Client: The target is a RES domain-containing protein from Alphaproteobacteria: MSTINWYGQSGRHFLCELYELAWTEFNPVSAVYILSRVSTLLPNGGSQHTALYVGETESLVDRLNSGTVNHDGLKRALKAGATHVGIYRIDDPVQRVAIETDLRHSLDPICNRQSVPTLLGDLLTKA
The starting minibinder is: MKTTYTVLEAKKEDGIVSMNARNVKTGQILFFEFPESYLKEVGLDIDDDSFEIDENGTVTLPN

Computed backbone of the complex, before any changes:
């Protein structure tokens, strides 16, 4: 099992399970998930993960396997080159949303941006 | 052009150095993994506070 450590704006770090999207069927568990692109840094052989989308869900399988046609953030992330997902399991919905926000603010993922941002929607609504 | 990163956390395991680092210009935090042998070659110590990556992906030390 591969892992990846993601840092929140709060200074907390979250040890996530790392999976390849193409080969993974997820369980119906609640989690924060981080979609990422991996780039190999030539000539050194190192790698860089860039977070493309941060989300949360009550059910990973519903969000990442079954519901993909209705997930615009996932579609944008895949188009931007997402190949991996980091999973941080957390059952409590209040904590799950707070952790998603903490990570979203530090990682600044390009695919979380809405196609037509609104001031009221951005301030009042959390999907 | 070179991008400068501030190291937030670095760990070594099994000859791989993993790092969470903040892009100084944008504030975005990224995750890097480097072979320890490569970092020794370029002179970056695990305890260093910052590093640069050029447009070719080469790691260098800030002046």
């Amino acid at each position: 099992m591969s892992t990846i450590n993601w840092y929140g704006q709060s200074g907390r770090h979250f040890l996530c399970e790392l999976y390849e999207l193409a080969w993974t069927e997820f369980n119906p568990v609640s989690a924060v998930y981080i979609l990422s692109r991996v780039s190999t840094l030539l000539p050194n052989g190192g790698s860089q993960h860039t977070a493309l989308y941060v989300g949360e869900t009550e059910s990973l399988v519903d969000r990442l396997n079954s519901g993909t046609v209705n997930h615009d953030g996932l579609k944008r992330a895949l188009k931007a080159g997402a190949t991996h997902v980091g999973i941080y399991r957390i059952d409590d919905p209040v904590q799950r949303v707070a952790i998603e926000t903490d990570l979203r603010h530090s990682l600044d993922p390009i695919c979380n941006r809405q196609s037509v941002p609104t001031l009221l929607g951005d301030l009042l609504t959390k999907a | 052009m070179k991008t400068t990163y501030t190291v937030l956390e670095a760990k070594k395991e099994d000859g791989i150095v993993s790092m969470n680092a903040r892009n100084v210009k944008t504030g975005q935090i990224l995750f890097f993994e480097f072979p320890e042998s490569y970092l020794k070659e370029v002179g970056l110590d695990i305890d260093d506070d910052s590093f640069e990556i050029d447009e070719n992906g080469t790691v260098t030390l800030p002046n």

Consultant: All structures and outcomes here are computed predictions, not measurements.

Client: The first round is F32->A, in the binder's third strand, where F32 rests against target Q48. What happens?

Consultant: The calculation disfavors it, and the starting design remains the running best. No reliable pose emerges with alanine, probably because a methyl group cannot replace the ring's packing surface.

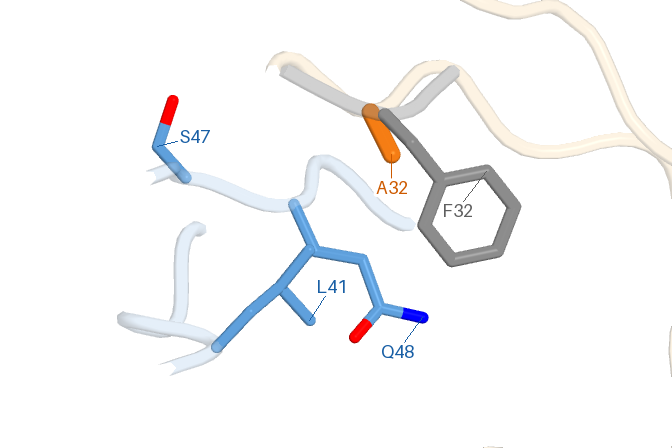
F32->A beside target L41, S47 and Q48, with the old side chain in gray, the new one in orange and target residues in blue. Dashes in these pictures mark polar contacts in a single prediction; the text goes by what most predictions agree on, which may be fewer bonds.

Client: Next door, binder E33 shares a backbone hydrogen bond with target S47. What about E33->I?

Consultant: That is disfavored and dropped. The model cannot place the binder with confidence. Isoleucine has the same backbone groups, so the original contact does not explain the loss.

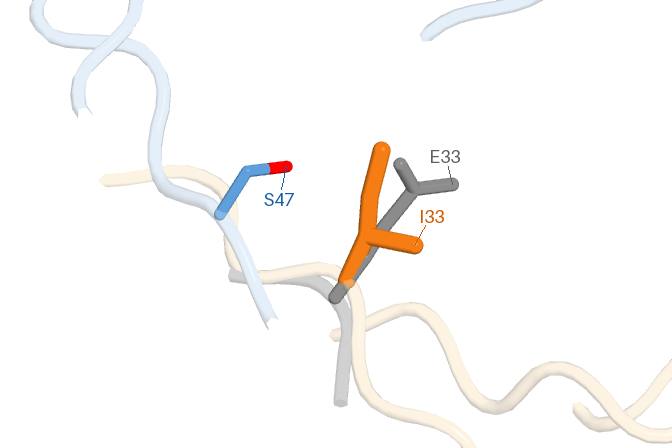
E33->I next to target S47.

Client: Binder F31 lies against target I4, N5, W6 and H49, and pairs backbones with H49. How does F31->Y fare?

Consultant: It is strongly favored by the calculation and becomes the running best. Tyrosine keeps all those contacts, and binder N20 gains another hydrogen bond to target N5. The ring probably preserves the fit while the hydroxyl suits its partly polar surroundings.

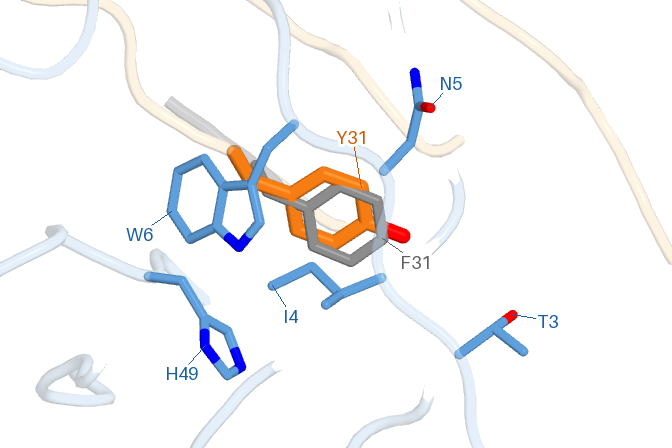
F31->Y among target T3, I4, N5, W6 and H49.

Client: The next round combines N20->H and T26->N. In the binder's second strand, N20 hydrogen-bonds to target N5, backbone included, and touches N5 and Y7. Loop residue T26 has no lasting target contact.

Consultant: The pair is heavily disfavored, so neither edit stays. The pose becomes uncertain. Disrupting N20's hydrogen bonds is a plausible cause, though T26->N could contribute.

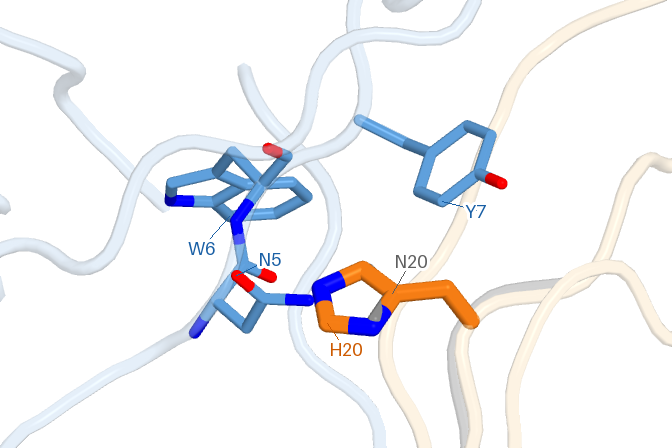
N20->H overlaid on the earlier design's pose, near target N5, W6 and Y7.

Client: And N20->L alone, at that same contact with target N5 and Y7?

Consultant: The calculation strongly disfavors it, and N20 stays. Again there is no dependable pose. Leucine is close to asparagine in size but has no side-chain hydrogen-bonding groups, which suggests the amide matters.

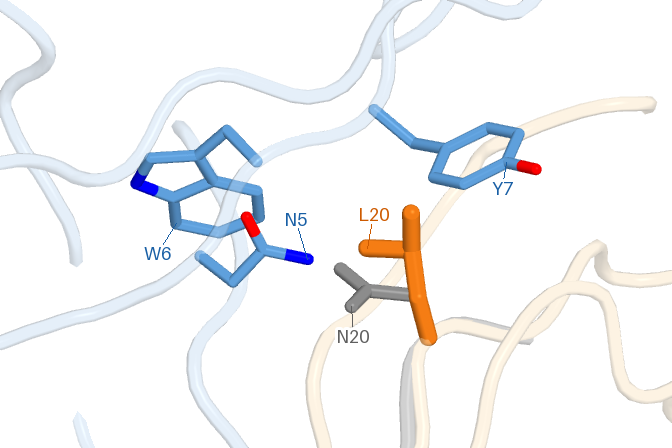
N20->L overlaid on the earlier design's pose, near target N5, W6 and Y7.

Client: Back in the third strand, binder L30 touches target Q48. What does L30->F do?

Consultant: This edit is favored and joins Y31 in the running best. Phenylalanine keeps Q48 and also reaches target T50, so the broader ring probably covers more of that target strand.

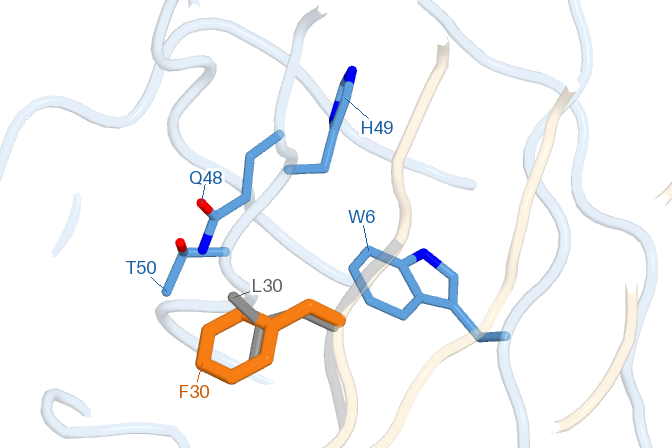
L30->F with target W6, Q48, H49 and T50.

Client: Now Q28->H with F32->M. Binder Q28 hydrogen-bonds to the backbone of target L107, and F32 at this point contacts target L41 and Q48.

Consultant: Together they are strongly disfavored and discarded. H28 only grazes target D108, M32 keeps Q48 but loses L41, and binder I29 loses a backbone hydrogen bond with target S106. The strand seems to loosen at two places, but the blame cannot be divided.

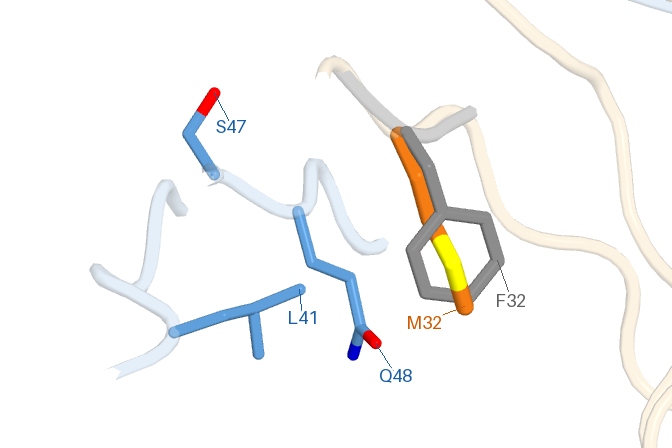
F32->M beside target L41, S47 and Q48.

Client: What about L8->F with P35->N? Binder L8, in the first strand, meets target Y7, while P35 brushes the target's N44, G45 and G46.

Consultant: The calculation disfavors this pair by a wide margin, and it is dropped. F8 still meets Y7, and N35 skims N44 and G45. Elsewhere, binder I29 loses both its packing and its backbone bond with target S106, hinting at a shift in how the binder sits.

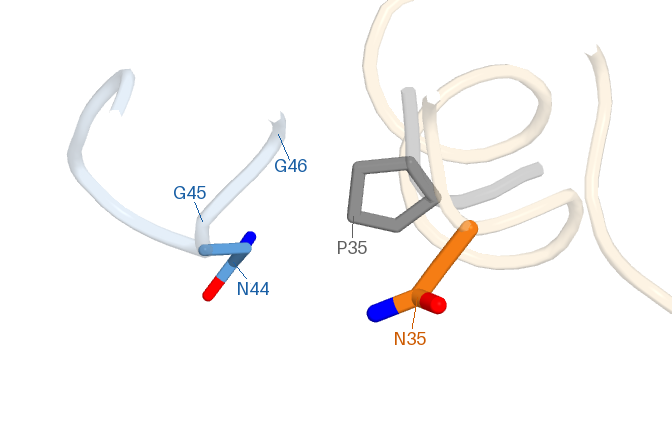
P35->N near target N44, G45 and G46.

Client: Binder S50, in the fourth strand, makes no consistent contact with the target. How does S50->A do?

Consultant: The calculation is indifferent, so S50 remains. Alanine makes no consistent contact either, as expected away from the interface.

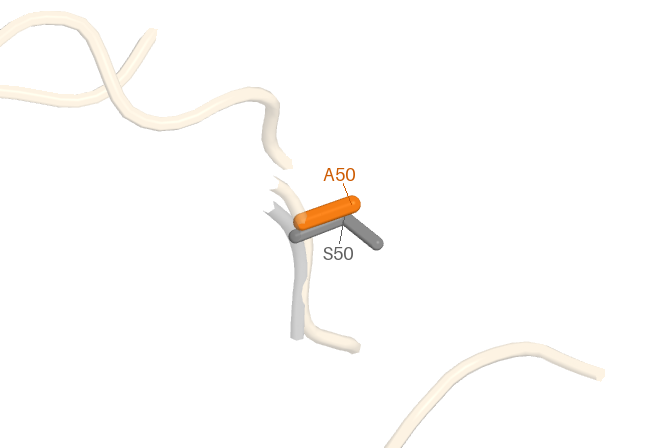
S50->A, with no target residue close enough to draw.

Client: And P35->L alone, where the binder's proline lightly touches target N44, G45 and G46?

Consultant: It comes out about level and is not kept. Leucine just brushes N44. Proline itself appears dispensable, which casts some suspicion on L8->F in the earlier pair, although asparagine at 35 may behave differently.

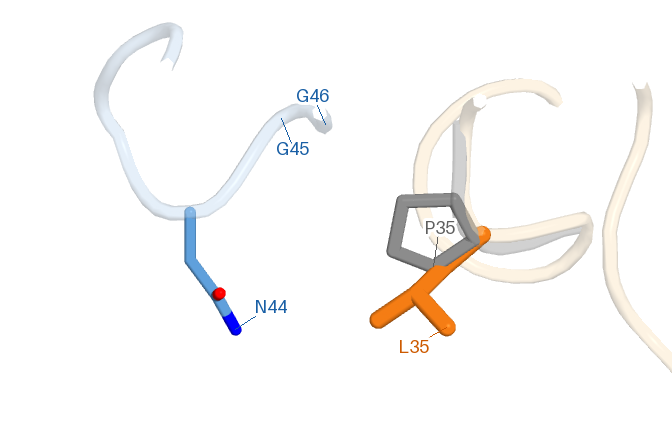
P35->L near target N44, G45 and G46.

Client: This round pairs Q28->V and I29->V. Binder Q28 bonds to the backbone of target L107. I29 contacts target Y7, S106 and L107, and has the backbone bond with S106.

Consultant: The calculation favors the pair, and both enter the running best. V28 trades the hydrogen bond for packing against target L107 and D108. V29 gives up Y7 but keeps the rest. Valines suit strands and may fit snugly against this end of a target helix, though neither edit can be credited alone.

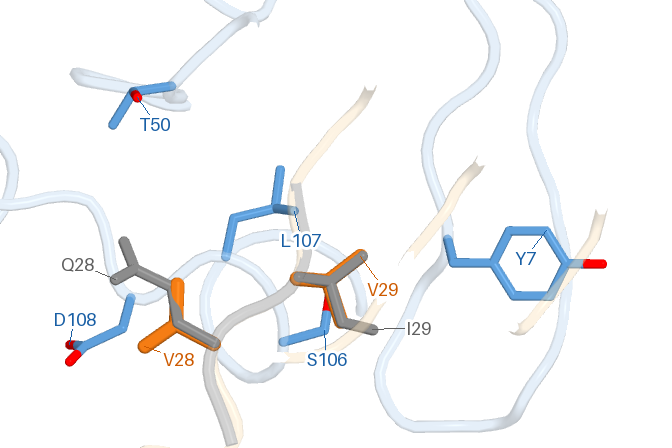
I29->V and Q28->V with target Y7, T50, S106, L107 and D108.

Client: What of T60->V? That threonine, in the binder's fifth strand, has no persistent target partner.

Consultant: Essentially nothing changes, and T60 is retained. Valine finds no partner either, so the hydroxyl seems unimportant to the interface.

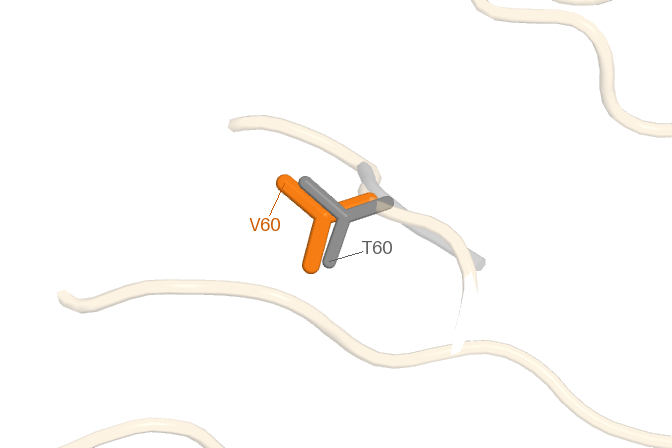
T60->V, with no target residue near enough to show.

Client: In the binder's first strand, E9 hydrogen-bonds to target N5 and Y7 and lies against Y7. What follows from E9->R?

Consultant: It is neither favored nor disfavored, so E9 stays. Arginine loses those hydrogen bonds but packs against target Y7 and H13, while binder N20 stops packing against N5. The new contact may offset the losses, and a negative charge seems unnecessary here.

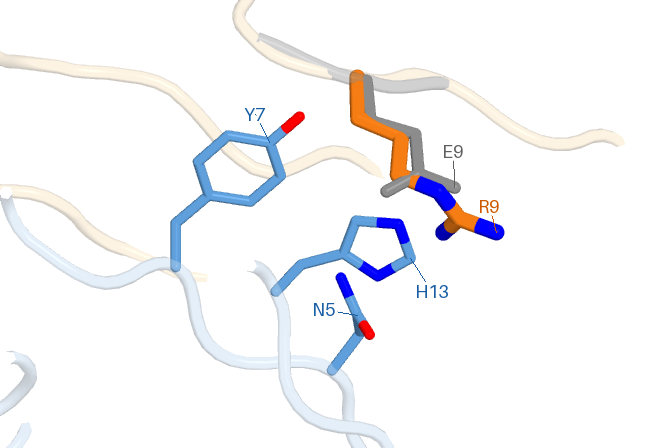
E9->R with target N5, Y7 and H13.

Client: Next come V29->H and Y31->H. Binder V29 sits against target S106 and L107, and Y31 against target I4, N5, W6 and H49. They pair backbones with S106 and H49, respectively.

Consultant: These are strongly disfavored by the calculation and set aside. Both backbone bonds survive. H29 loses L107 but touches target Y7 and bonds to its backbone. H31 loses N5, and binder N20 loses its packing and one hydrogen bond there. Weaker contact around N5 and L107 may explain it, with either edit or both responsible.

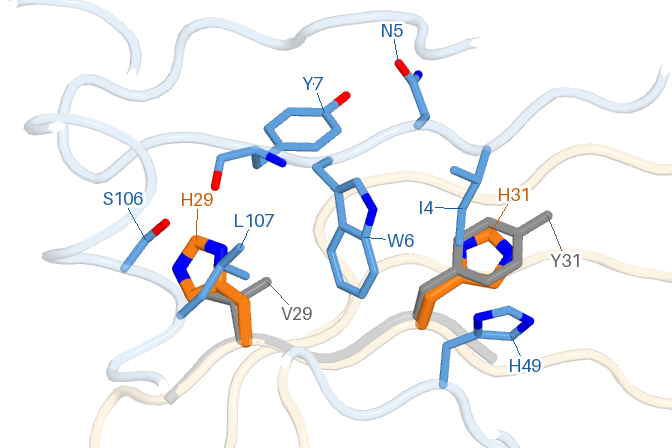
Y31->H and V29->H with target I4, N5, W6, Y7, H49, S106 and L107.

Client: How about F32->Y, where the binder's ring contacts target L41 and Q48?

Consultant: The result is roughly a tie, and F32 stays. Tyrosine keeps both contacts and adds a hydrogen bond to Q48. The ring probably does the work, since an exposed hydrogen bond may merely replace one with water.

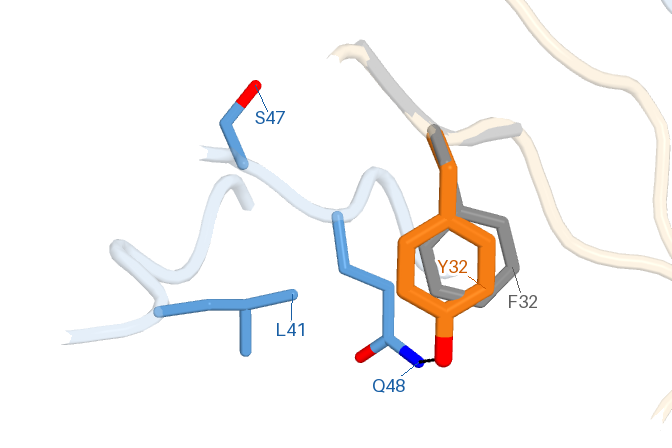
F32->Y beside target L41, S47 and Q48.

Client: Now K11->V with Y31->D. Binder K11, in the first strand, has no regular target contact, while Y31 engages target I4, N5, W6 and H49.

Consultant: The calculation heavily disfavors the combination, and it is dropped. No trustworthy pose remains. A short, charged aspartate is probably a poor substitute for a ring against I4 and W6, but an effect of K11->V cannot be excluded.

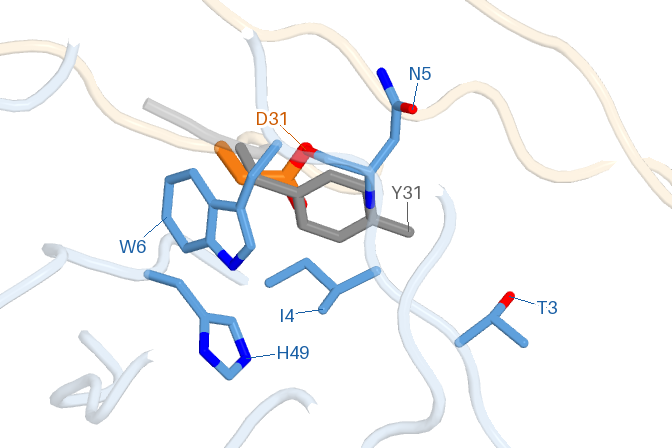
Y31->D shown with target T3, I4, N5, W6 and H49.

Client: What does N20->W do to the binder's asparagine that bonds to target N5 and touches Y7?

Consultant: It is strongly disfavored, leaving the running best unchanged. The binder has no clear placement. Taken with leucine and histidine, this suggests the site needs both the compact shape and the hydrogen-bonding pattern of asparagine.

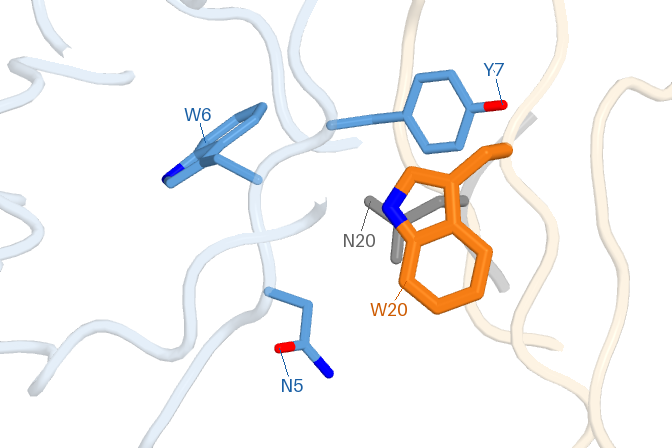
N20->W overlaid on the earlier design's pose, near target N5, W6 and Y7.

Client: And V29->A with I53->Y? Binder V29 packs against target S106 and L107 and pairs backbones with S106. I53, in the fourth strand, scarcely reaches target L41.

Consultant: The pair is disfavored and not adopted. A29 keeps the backbone bond but loses its packing. Y53 now rests against L41, and binder R22 gains hydrogen bonds to target S106 and the backbone of target G8. Those gains may not repay the lost packing, though the two edits are not separated.

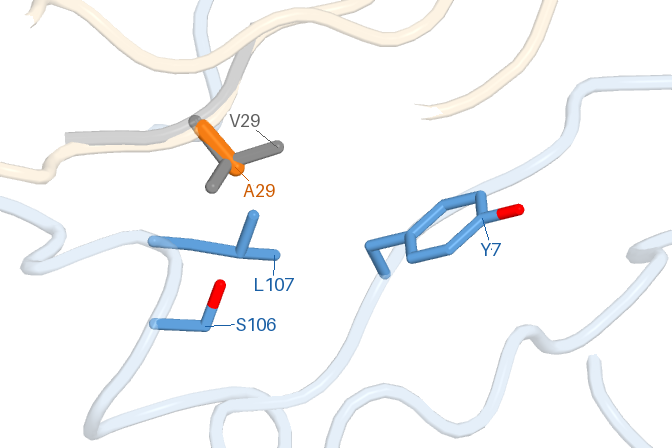
V29->A near target Y7, S106 and L107.

Client: Which design is best overall?

Consultant: The one carrying F31->Y, L30->F, Q28->V and I29->V. The calculation strongly favors it over the start, and its interface is predicted with confidence. Its sequence is: MKTTYTVLEAKKEDGIVSMNARNVKTGVVFYFEFPESYLKEVGLDIDDDSFEIDENGTVTLPN

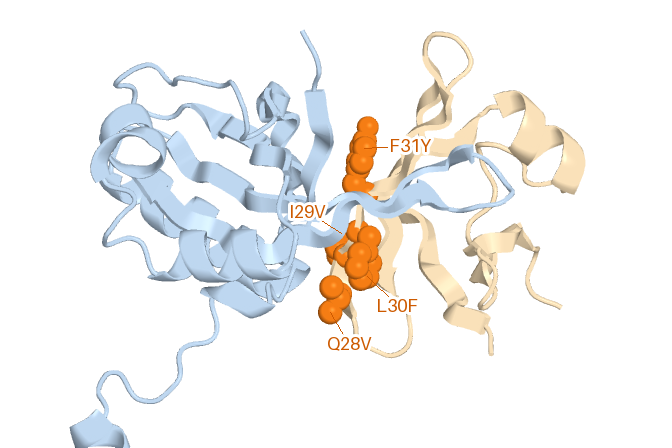
The whole final complex, with the target in pale blue, the binder in pale orange and the side chains that differ from the start as orange spheres.

Client: So what does this target want from a binder?

Consultant: The predictions favor a binder strand whose backbone bonds to target S106, H49 and S47 through positions 29, 31 and 33. Along it, they favor tyrosine at 31 against target I4, N5, W6 and H49, phenylalanine at 30 over target Q48 and T50, and phenylalanine or tyrosine at 32 against target L41 and Q48. Valines at 28 and 29, favored as a pair, meet the target around L107. On the neighboring strand, binder position 20 needs asparagine to hydrogen-bond with target N5.

The predictions argue against leucine or tryptophan at 20, alanine at 32 and isoleucine at 33. Histidine at 20, 28, 29 or 31, aspartate at 31, methionine at 32 and alanine at 29 also warrant caution, though each appears only in a disfavored pair. Binder positions 9, 35, 50 and 60 each tolerate a single edit without gain, and extra contacts alone do not guarantee better predicted binding.